# Tuning a nanobody against a DUF7668 domain protein

The target is a DUF7668 domain-containing protein from Gammaproteobacteria: MSQNIVAVEDEHASHPIATDWRPMLAEVVERFVKGDFNLSNPVSGVLPVETDVARHNKDYVTSYGQPLASLSNEVWNSSCAQWMGTHWDIIIDLCTATDGISDLVLTGKVVNINGKAMFTVGLIYVP

The starting binder is a nanobody (VHH) of 125 residues: QVQLQESGGGLVQAGGSLRLSCAASGGRISKYAVGWFRQAPGKEREFVAASLGSGGSTYYADSVRGRFTISRDNAKNTVYLEMNSLKPEDTAVYYCAATRFLRSPEPTPSEFNFWGQGTQVTVSS

Folding the sequences together gives this model.
């Protein structure tokens, strides 16, 4: 059963990631699964990945030693967003082929620009 | 959804020690900031200690600094509160709580999304 989660501008607590953002976030992760940490072809709603961010993320995943896998639907139950006054910081739990939902997270930011959510790719790491 | 369960409370004499455990299930506790809070009868829930994550900073309320230590055992998916030099004023129900984002420097209960059921600590004179 899917619920429609809307983005919440709440500076005091985190909330689930908005349902409307999930397709673009999942597409970003699919690109990373295929080894494209630069997002060589644009993803709708996603800003270009900064070169040092892409390099970090590729190196980190490689050193982690388990291949990334497509996000399971379950990740949305634990992934979250926090309103920071001007944007949301987000944490997406990542999957690996070995572990399913792993220790890895993808971070980033979402800003509403003219009614459209725009995502900036952040760092992949183990918190 | 991560679920939290406290254990290790009980009756102890002043000056004594206890270790509380906060066992997590349904999620990996290493991904969460964890806080301990306590509530004495007739008082509001107050901050005790927090850990921002594996390798992250720890913070303590002034009333417990130097006496209490928060720690983690990721292999057991558990966070601990080691309480030494206990005083009757430490008597309360102790709660563990977790969140993915923690705003510094003064954690409040409203910042935490997941809560345990609480464990009673009673310190006798």
């Amino acid at each position: 059963m899917s619920q429609n989660i809307v983005a919440v501008e709440d500076e005091h607590a985190s909330h689930p990631i908005a349902t409307d953002w999930r397709p673009m976030l999942a597409e970003v992760v699919e690109r990373f699964v295929k080894g494209d940490f630069n997002l060589s072809n644009p993803v709708s709603g996603v800003l270009p990945v900064e070169t040092d961010v892409a390099r970090h993320n590729k190196d980190y995943v490689t050193s982690y030693g388990q291949p990334l896998a497509s996000l399971s639907n379950e990740v949305w139950n634990s992934s979250c967003a926090q309103w920071m006054g001007t944007h949301w910081d987000i944490i997406i739990d990542l999957c690996t082929a070995t572990d399913g939902i792993s220790d890895l997270v993808l971070t980033g930011k979402v800003v509403n620009i003219n009614g459209k959510a725009m995502f900036t790719v952040g760092l992949i790491y183990v918190p | 959804q991560v679920q939290l369960q406290e254990s290790g409370g009980g009756l102890v004499q002043a000056g004594g020690s206890l270790r509380l455990s906060c066992a997590a299930s349904g999620g990996r506790i290493s991904k969460y900031a964890v806080g301990w809070f306590r509530q004495a009868p007739g008082k509001e829930r107050e901050f005790v200690a927090a850990s921002l994550g594996s390798g992250g900073s720890t913070y303590y309320a002034d009333s417990v600094r130097g006496r209490f230590t928060i720690s983690r055992d990721n292999a057991k998916n558990t966070v601990y509160l080691e309480m030494n030099s206990l005083k009757p004023e430490d008597t309360a129900v102790y709660y563990c709580a977790a969140t993915r984002f923690l705003r510094s420097p003064e954690p409040t209960p409203s910042e935490f999304n997941f809560w345990g059921q609480g464990t009673q600590v009673t310190v006798s004179s």

The site centres on target strand residues Cys80 to Gln82, Asp89 to Ile91, and Asp93. Around them lie helical Asn77 and Ser78, the His12 to Ser14 loop, the stretch from Ile101 to Val105, and the C-terminal Pro127. Residues are numbered sequentially along each chain, without an antibody numbering scheme.

From CDR1, the nanobody's Arg28 and Lys31 form salt bridges with target Asp103 and Asp93, respectively. From CDR3, Arg100 also pairs with target Asp93, Phe101 lies across the strands, and Asn113 hydrogen-bonds to target Ser14.

All structures and binding outcomes here are computed predictions, and none comes from an experiment. Each mutant is built on and compared with the current lead, the best design up to that point.

## 1. R100K+E111D

Predicted binding is greatly reduced by the CDR3 pair R100K+E111D, and the starting design remains the current lead. Binder Arg100 does three jobs: it forms a salt bridge with target Asp93, hydrogen-bonds to the backbone of Ser78, and rests against Cys80 and Ile91. Binder Glu111 only grazes target His12. The mutant cannot be placed reliably on the target. Lysine keeps the charge but lacks arginine's flat, multi-donor guanidinium group, a plausible cause, although E111D may share the blame.

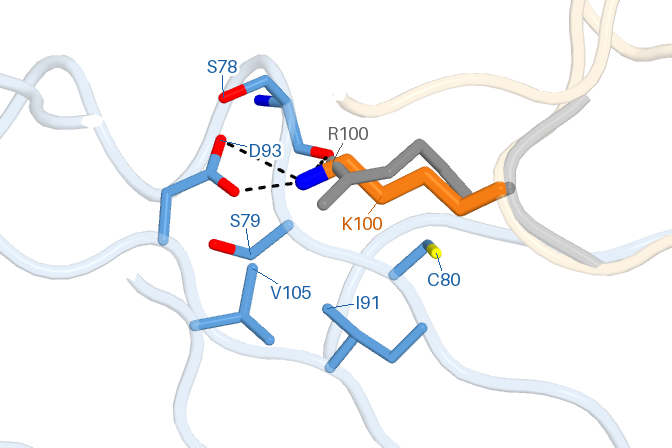
R100K beside target Ser78, Cys80, Ile91 and Asp93, with the old side chain in gray, the new one in orange and target residues in blue. Here and below, any dashes link polar atoms that lie close in one sampled model; the text follows the consensus of the predictions, so the two can differ.

## 2. R100N

On its own, R100N scores far below the current lead and is dropped. No dependable binding mode emerges, and this time a single position is responsible. Asparagine can donate hydrogen bonds, but it is neutral and probably too short to connect target Ser78 and Asp93 as arginine does.

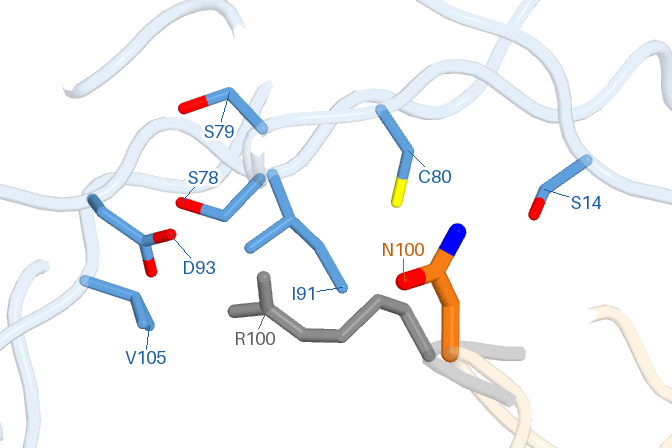
R100N, overlaid on the earlier design's pose, with target Ser78, Cys80, Ile91 and Asp93.

## 3. R28T+R100W

R28T+R100W is expected to reduce affinity sharply, so neither mutation is kept. In the current lead, binder Arg28 pairs with target Asp103, lies along Ser102 and hydrogen-bonds to the Ile101 backbone. The mutant gives no trustworthy complex for comparison. Both mutations remove a positive charge facing an aspartate, and tryptophan's large ring may fit poorly in the space Arg100 occupies. Their effects cannot be separated here.

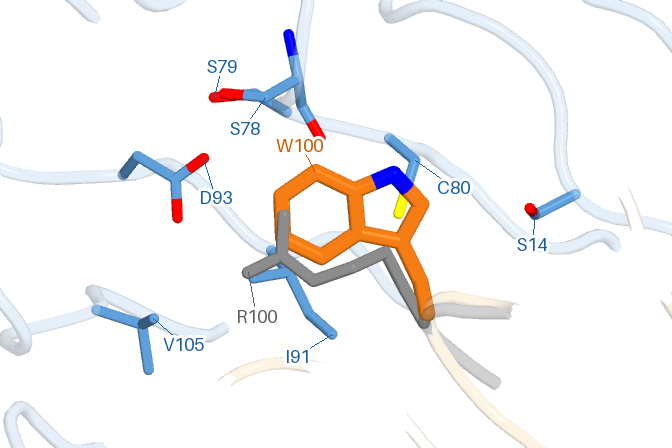
R100W, superimposed on the earlier design's pose, among target Ser78, Cys80, Ile91 and Asp93.

## 4. S110F

With S110F, predicted binding is essentially unchanged, and the current lead stays. Ser110 in CDR3 only brushes target His12 and Ala13, whereas phenylalanine settles against His12. The position evidently has room for a ring, but the added contact brings no clear benefit.

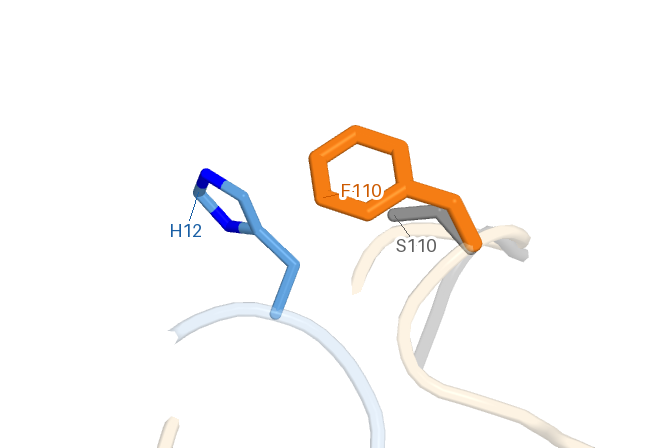
S110F next to target His12.

## 5. R103L+E111P

Predicted binding is improved by R103L+E111P, which becomes the current lead. Arg103 in CDR3 makes only glancing contact with target Glu11, Trp83 and Met84, while its replacement, leucine, sits against Gln82. Binder Pro111 stays at the fringe, near target His12 and Ala13. Leucine may supply a snugger nonpolar surface and proline may stiffen the loop, but neither can be credited alone.

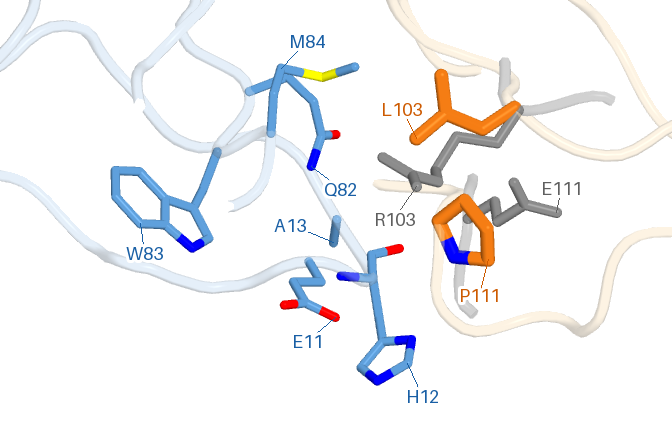
R103L+E111P with target Glu11 to Ala13 and Gln82 to Met84.

## 6. K31E+R100K

The K31E+R100K mutant scores far below the current lead and is discarded. Binder Lys31 normally forms a salt bridge with target Asp93, hydrogen-bonds to the Ser102 backbone and leans on Asp103. Glutamate would bring a negative charge close to both aspartates, just as the neighbouring Arg100 contacts are disturbed. Repulsion is a reasonable inference, although the mutant's placement is too uncertain to show it.

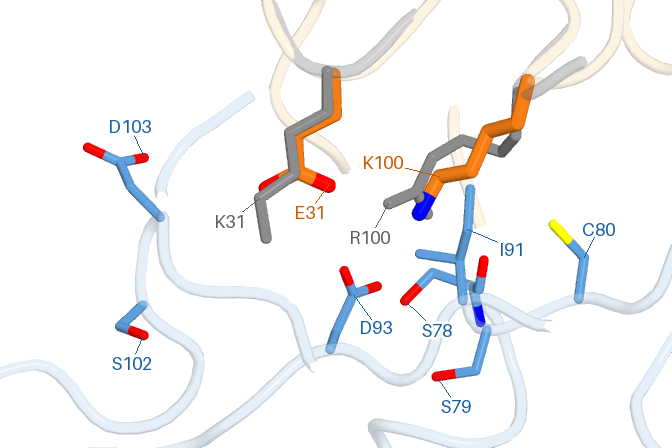
K31E+R100K, laid over the earlier design's pose, with target Ser78, Asp93, Ser102 and Asp103.

## 7. F101L+S110G

A large loss of affinity is expected from F101L+S110G, leaving the current lead in place. Binder Phe101 spreads over target Ser14, Cys80, Gln82, Asp89 and Ile91, while binder Ser110 hardly engages. The mutant has no well-defined docking position. Leucine is hydrophobic but may not cover the strands as a flat ring does, and glycine could also loosen CDR3.

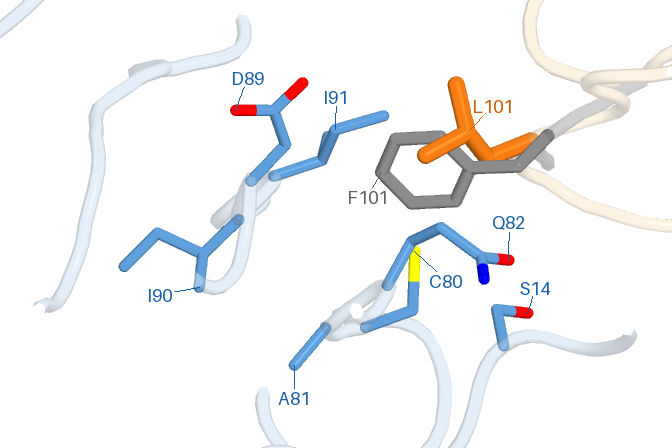
F101L against target Ser14, Cys80, Gln82, Asp89 and Ile91.

## 8. R100L+F101L

R100L+F101L greatly reduces predicted binding and is not carried forward. The two original binder residues both touch target Cys80 and Ile91, and with leucines in their place no reliable complex is found. Hydrophobicity alone seems insufficient for this patch, since leucine offers neither a partner for target Asp93 nor an aromatic face.

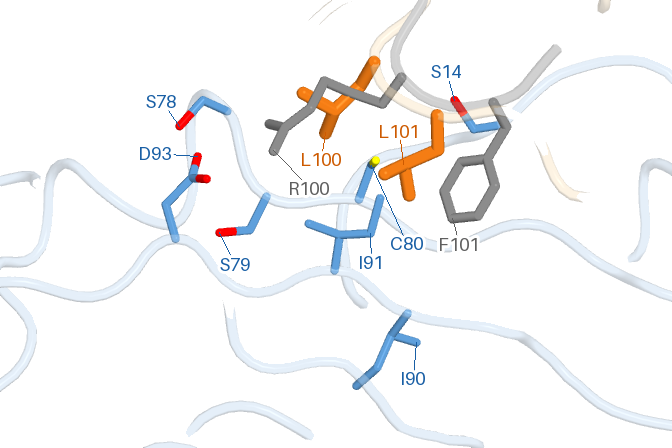
R100L+F101L, overlaid on the earlier design's pose, near target Ser78, Cys80, Ile91 and Asp93.

## 9. F101G

The single mutation F101G scores far below the current lead and is rejected. It removes the side chain that covers target Cys80, Gln82 and Ile91, and the nanobody's position becomes uncertain. This isolates binder Phe101 as important, probably for its packing, though glycine's backbone flexibility may add to the damage.

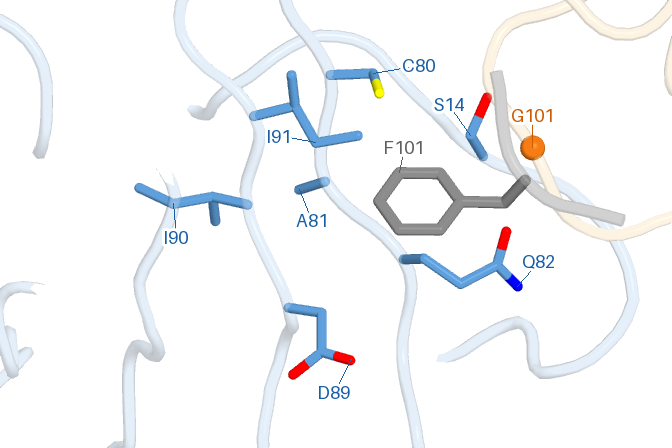
F101G with target Cys80 to Gln82 and Asp89 to Ile91.

## 10. K31G+N113H

Predicted binding falls steeply with K31G+N113H, and the current lead is retained. Glycine cannot reproduce the bonds from binder Lys31 to target Asp93 and Ser102. Histidine may not match the geometry with which binder Asn113 hydrogen-bonds to target Ser14, including its backbone. With no credible model of the mutant complex, either change or both could be responsible.

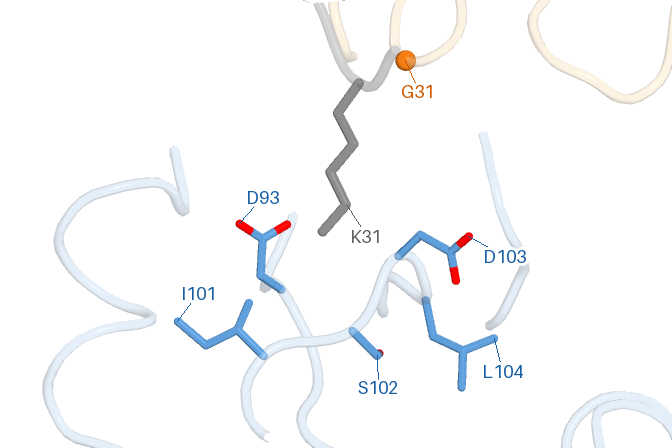
K31G beside target Asp93, Ser102 and Asp103.

## 11. S110E+P111N

S110E+P111N is expected to enhance affinity and becomes the current lead, keeping Leu103 and replacing the earlier proline. Both binder positions previously just skimmed target His12 and Ala13. Now Glu110 lies against His12 and hydrogen-bonds to it, while Asn111 bonds to its backbone. These polar contacts plausibly outweigh the loss of contact between binder Phe101 and target Ser14.

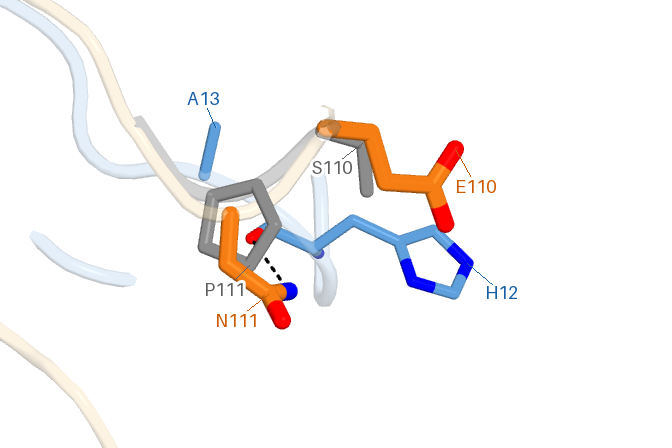
S110E+P111N alongside target His12 and Ala13.

## 12. N111S

N111S scores below the current lead, so Asn111 stays. The shorter serine loses the hydrogen bond to the backbone of target His12, and binder Glu110 loses its own bond to that histidine. Asparagine therefore seems both to make a contact and to help position its neighbour.

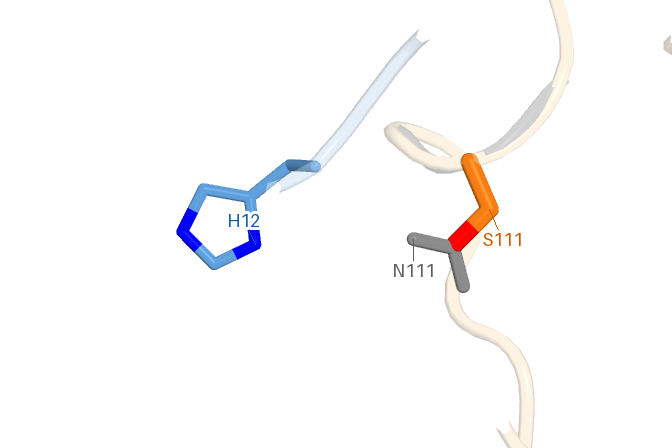
N111S near target His12.

## 13. R28Y

R28Y leaves predicted binding about the same and is not adopted. Tyrosine gives up the salt bridge to target Asp103 and the hydrogen bond to the Ile101 backbone, but still lies along Ser102 and Asp103. Meanwhile, binder Lys31 gains contact with target Val105 and Pro127. The charge at binder position 28 appears dispensable, perhaps because packing compensates.

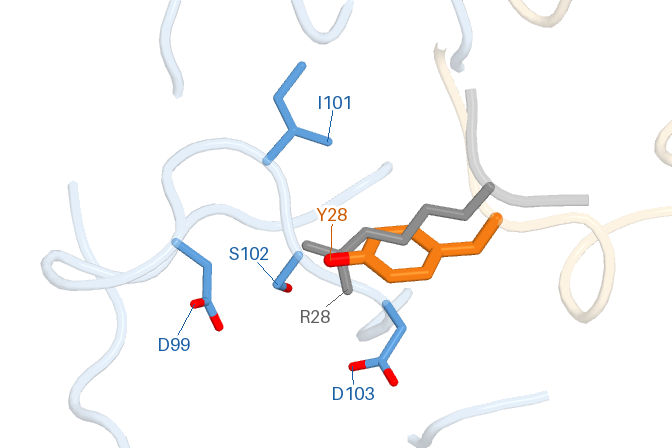
R28Y with target Asp99, Ile101, Ser102 and Asp103.

## 14. T99S+F101N

Predicted binding is much reduced by T99S+F101N, and the pair is set aside. Binder position 99 is marginal to target Ser14 with either side chain. Asn101, however, keeps only target Gln82 from the ring's footprint, losing Cys80, Asp89, Ile90 and Ile91. Binder Leu103 also comes away from Gln82. The contacts point to the small, polar asparagine as the likelier cause, though T99S is not tested alone.

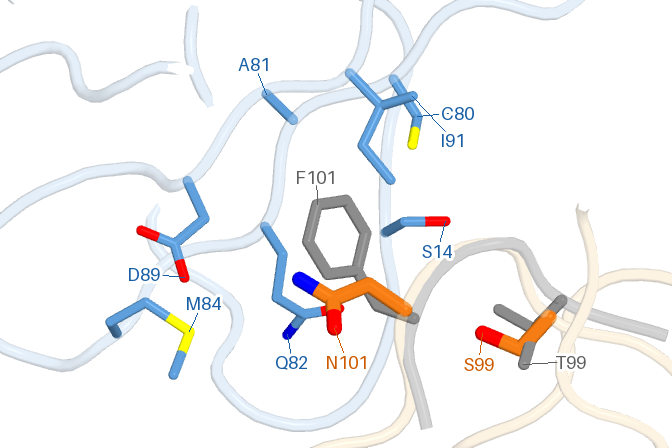
T99S+F101N among target Ser14, Cys80, Gln82, Asp89 and Ile91.

## 15. N111D

N111D is expected to reduce affinity severely, and the current lead stands. Binder Asn111 hydrogen-bonds to the backbone of target His12, whereas the mutant cannot be docked with any certainty. Aspartate has nearly the same shape, but exchanges a hydrogen-bond donor for a negative charge beside binder Glu110. That neighbour may matter, because the starting design accommodates an acidic Glu111 when position 110 is serine.

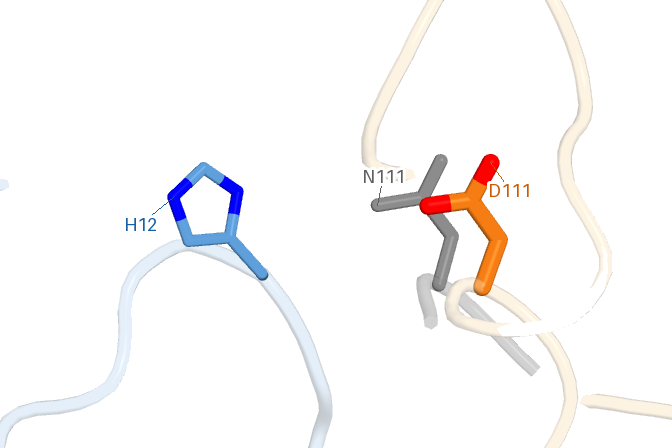
N111D beside target His12.

## 16. R28S+S54G

The R28S+S54G mutant scores below the current lead and is not kept. Serine at binder position 28 scarcely reaches target Asp103, losing arginine's polar bonds and the packing that tyrosine preserves. Position 54 in CDR2 stays in faint contact with target Pro127, and binder Leu103 loses contact with target Gln82. Lost bulk at position 28 is a plausible explanation, but S54G may contribute.

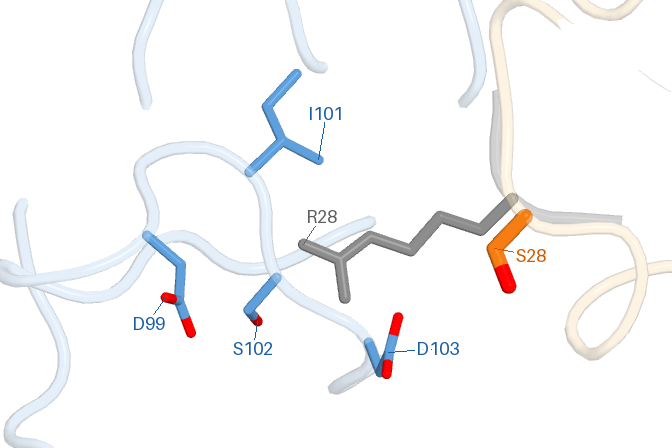
R28S near target Asp99, Ile101, Ser102 and Asp103.

## 17. S30L

With S30L, predicted binding is improved, and the mutant becomes the current lead. Ser30 in CDR1 only grazes target Pro127, whereas leucine rests against Asp103. Binder Lys31 gains contact with target Val105, while binder Arg28 stops packing against Ser102 and Asp103 but keeps its salt bridge. The larger side chain seems to take over packing at this edge of the site.

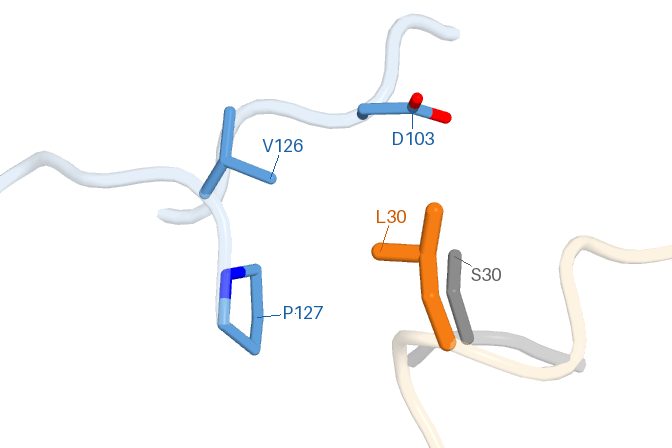
S30L with target Asp103, Val126 and Pro127.

## The final design and what the target wants

The best design overall carries S30L+R103L+S110E+E111N and scores far above the starting nanobody, with a confidently predicted interface.

Its sequence is: QVQLQESGGGLVQAGGSLRLSCAASGGRILKYAVGWFRQAPGKEREFVAASLGSGGSTYYADSVRGRFTISRDNAKNTVYLEMNSLKPEDTAVYYCAATRFLLSPEPTPENFNFWGQGTQVTVSS

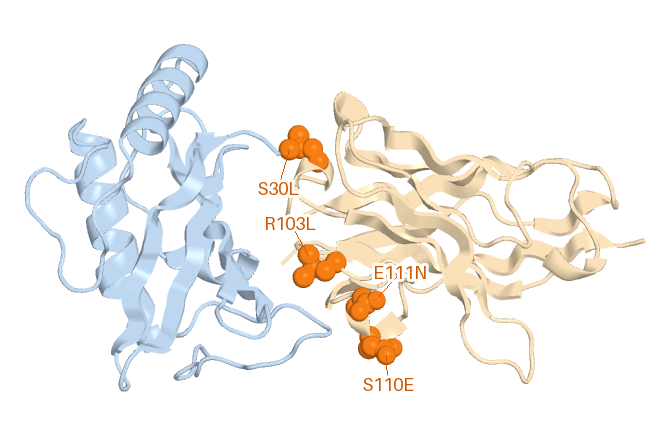
The whole final complex, with the target in pale blue, the binder in pale orange and the side chains that differ from the start as orange spheres.

The predictions favor keeping the binder's Arg100 and Phe101 at the core. Arginine joins target Asp93 to the Ser78 backbone while covering Cys80 and Ile91, and the aromatic ring spans the adjoining strands. Every mutant that alters either residue scores far lower. Binder Lys31, a second partner for target Asp93, and binder Asn113, bonded to target Ser14, also look worth keeping, although their evidence comes only from double mutants.

The predicted gains lie around that core. The favored design has leucine at binder position 30, against target Asp103, and at position 103, against target Gln82 and Met84. Binder position 111 does best with asparagine, which bonds to the backbone of target His12. The separate value of Leu103 and Glu110 is less certain, since each arrives with another mutation and Glu110 is not among the final model's main contacts. Binder position 28 accepts a large side chain, either arginine or tyrosine.

The predictions argue against shrinking the Phe101 ring, treating lysine as a safe substitute for Arg100, removing the positive charges that face target Asp93, or placing serine or aspartate at binder position 111. They favor an intact cationic and aromatic core, with added packing and well-placed hydrogen bonds at its rim.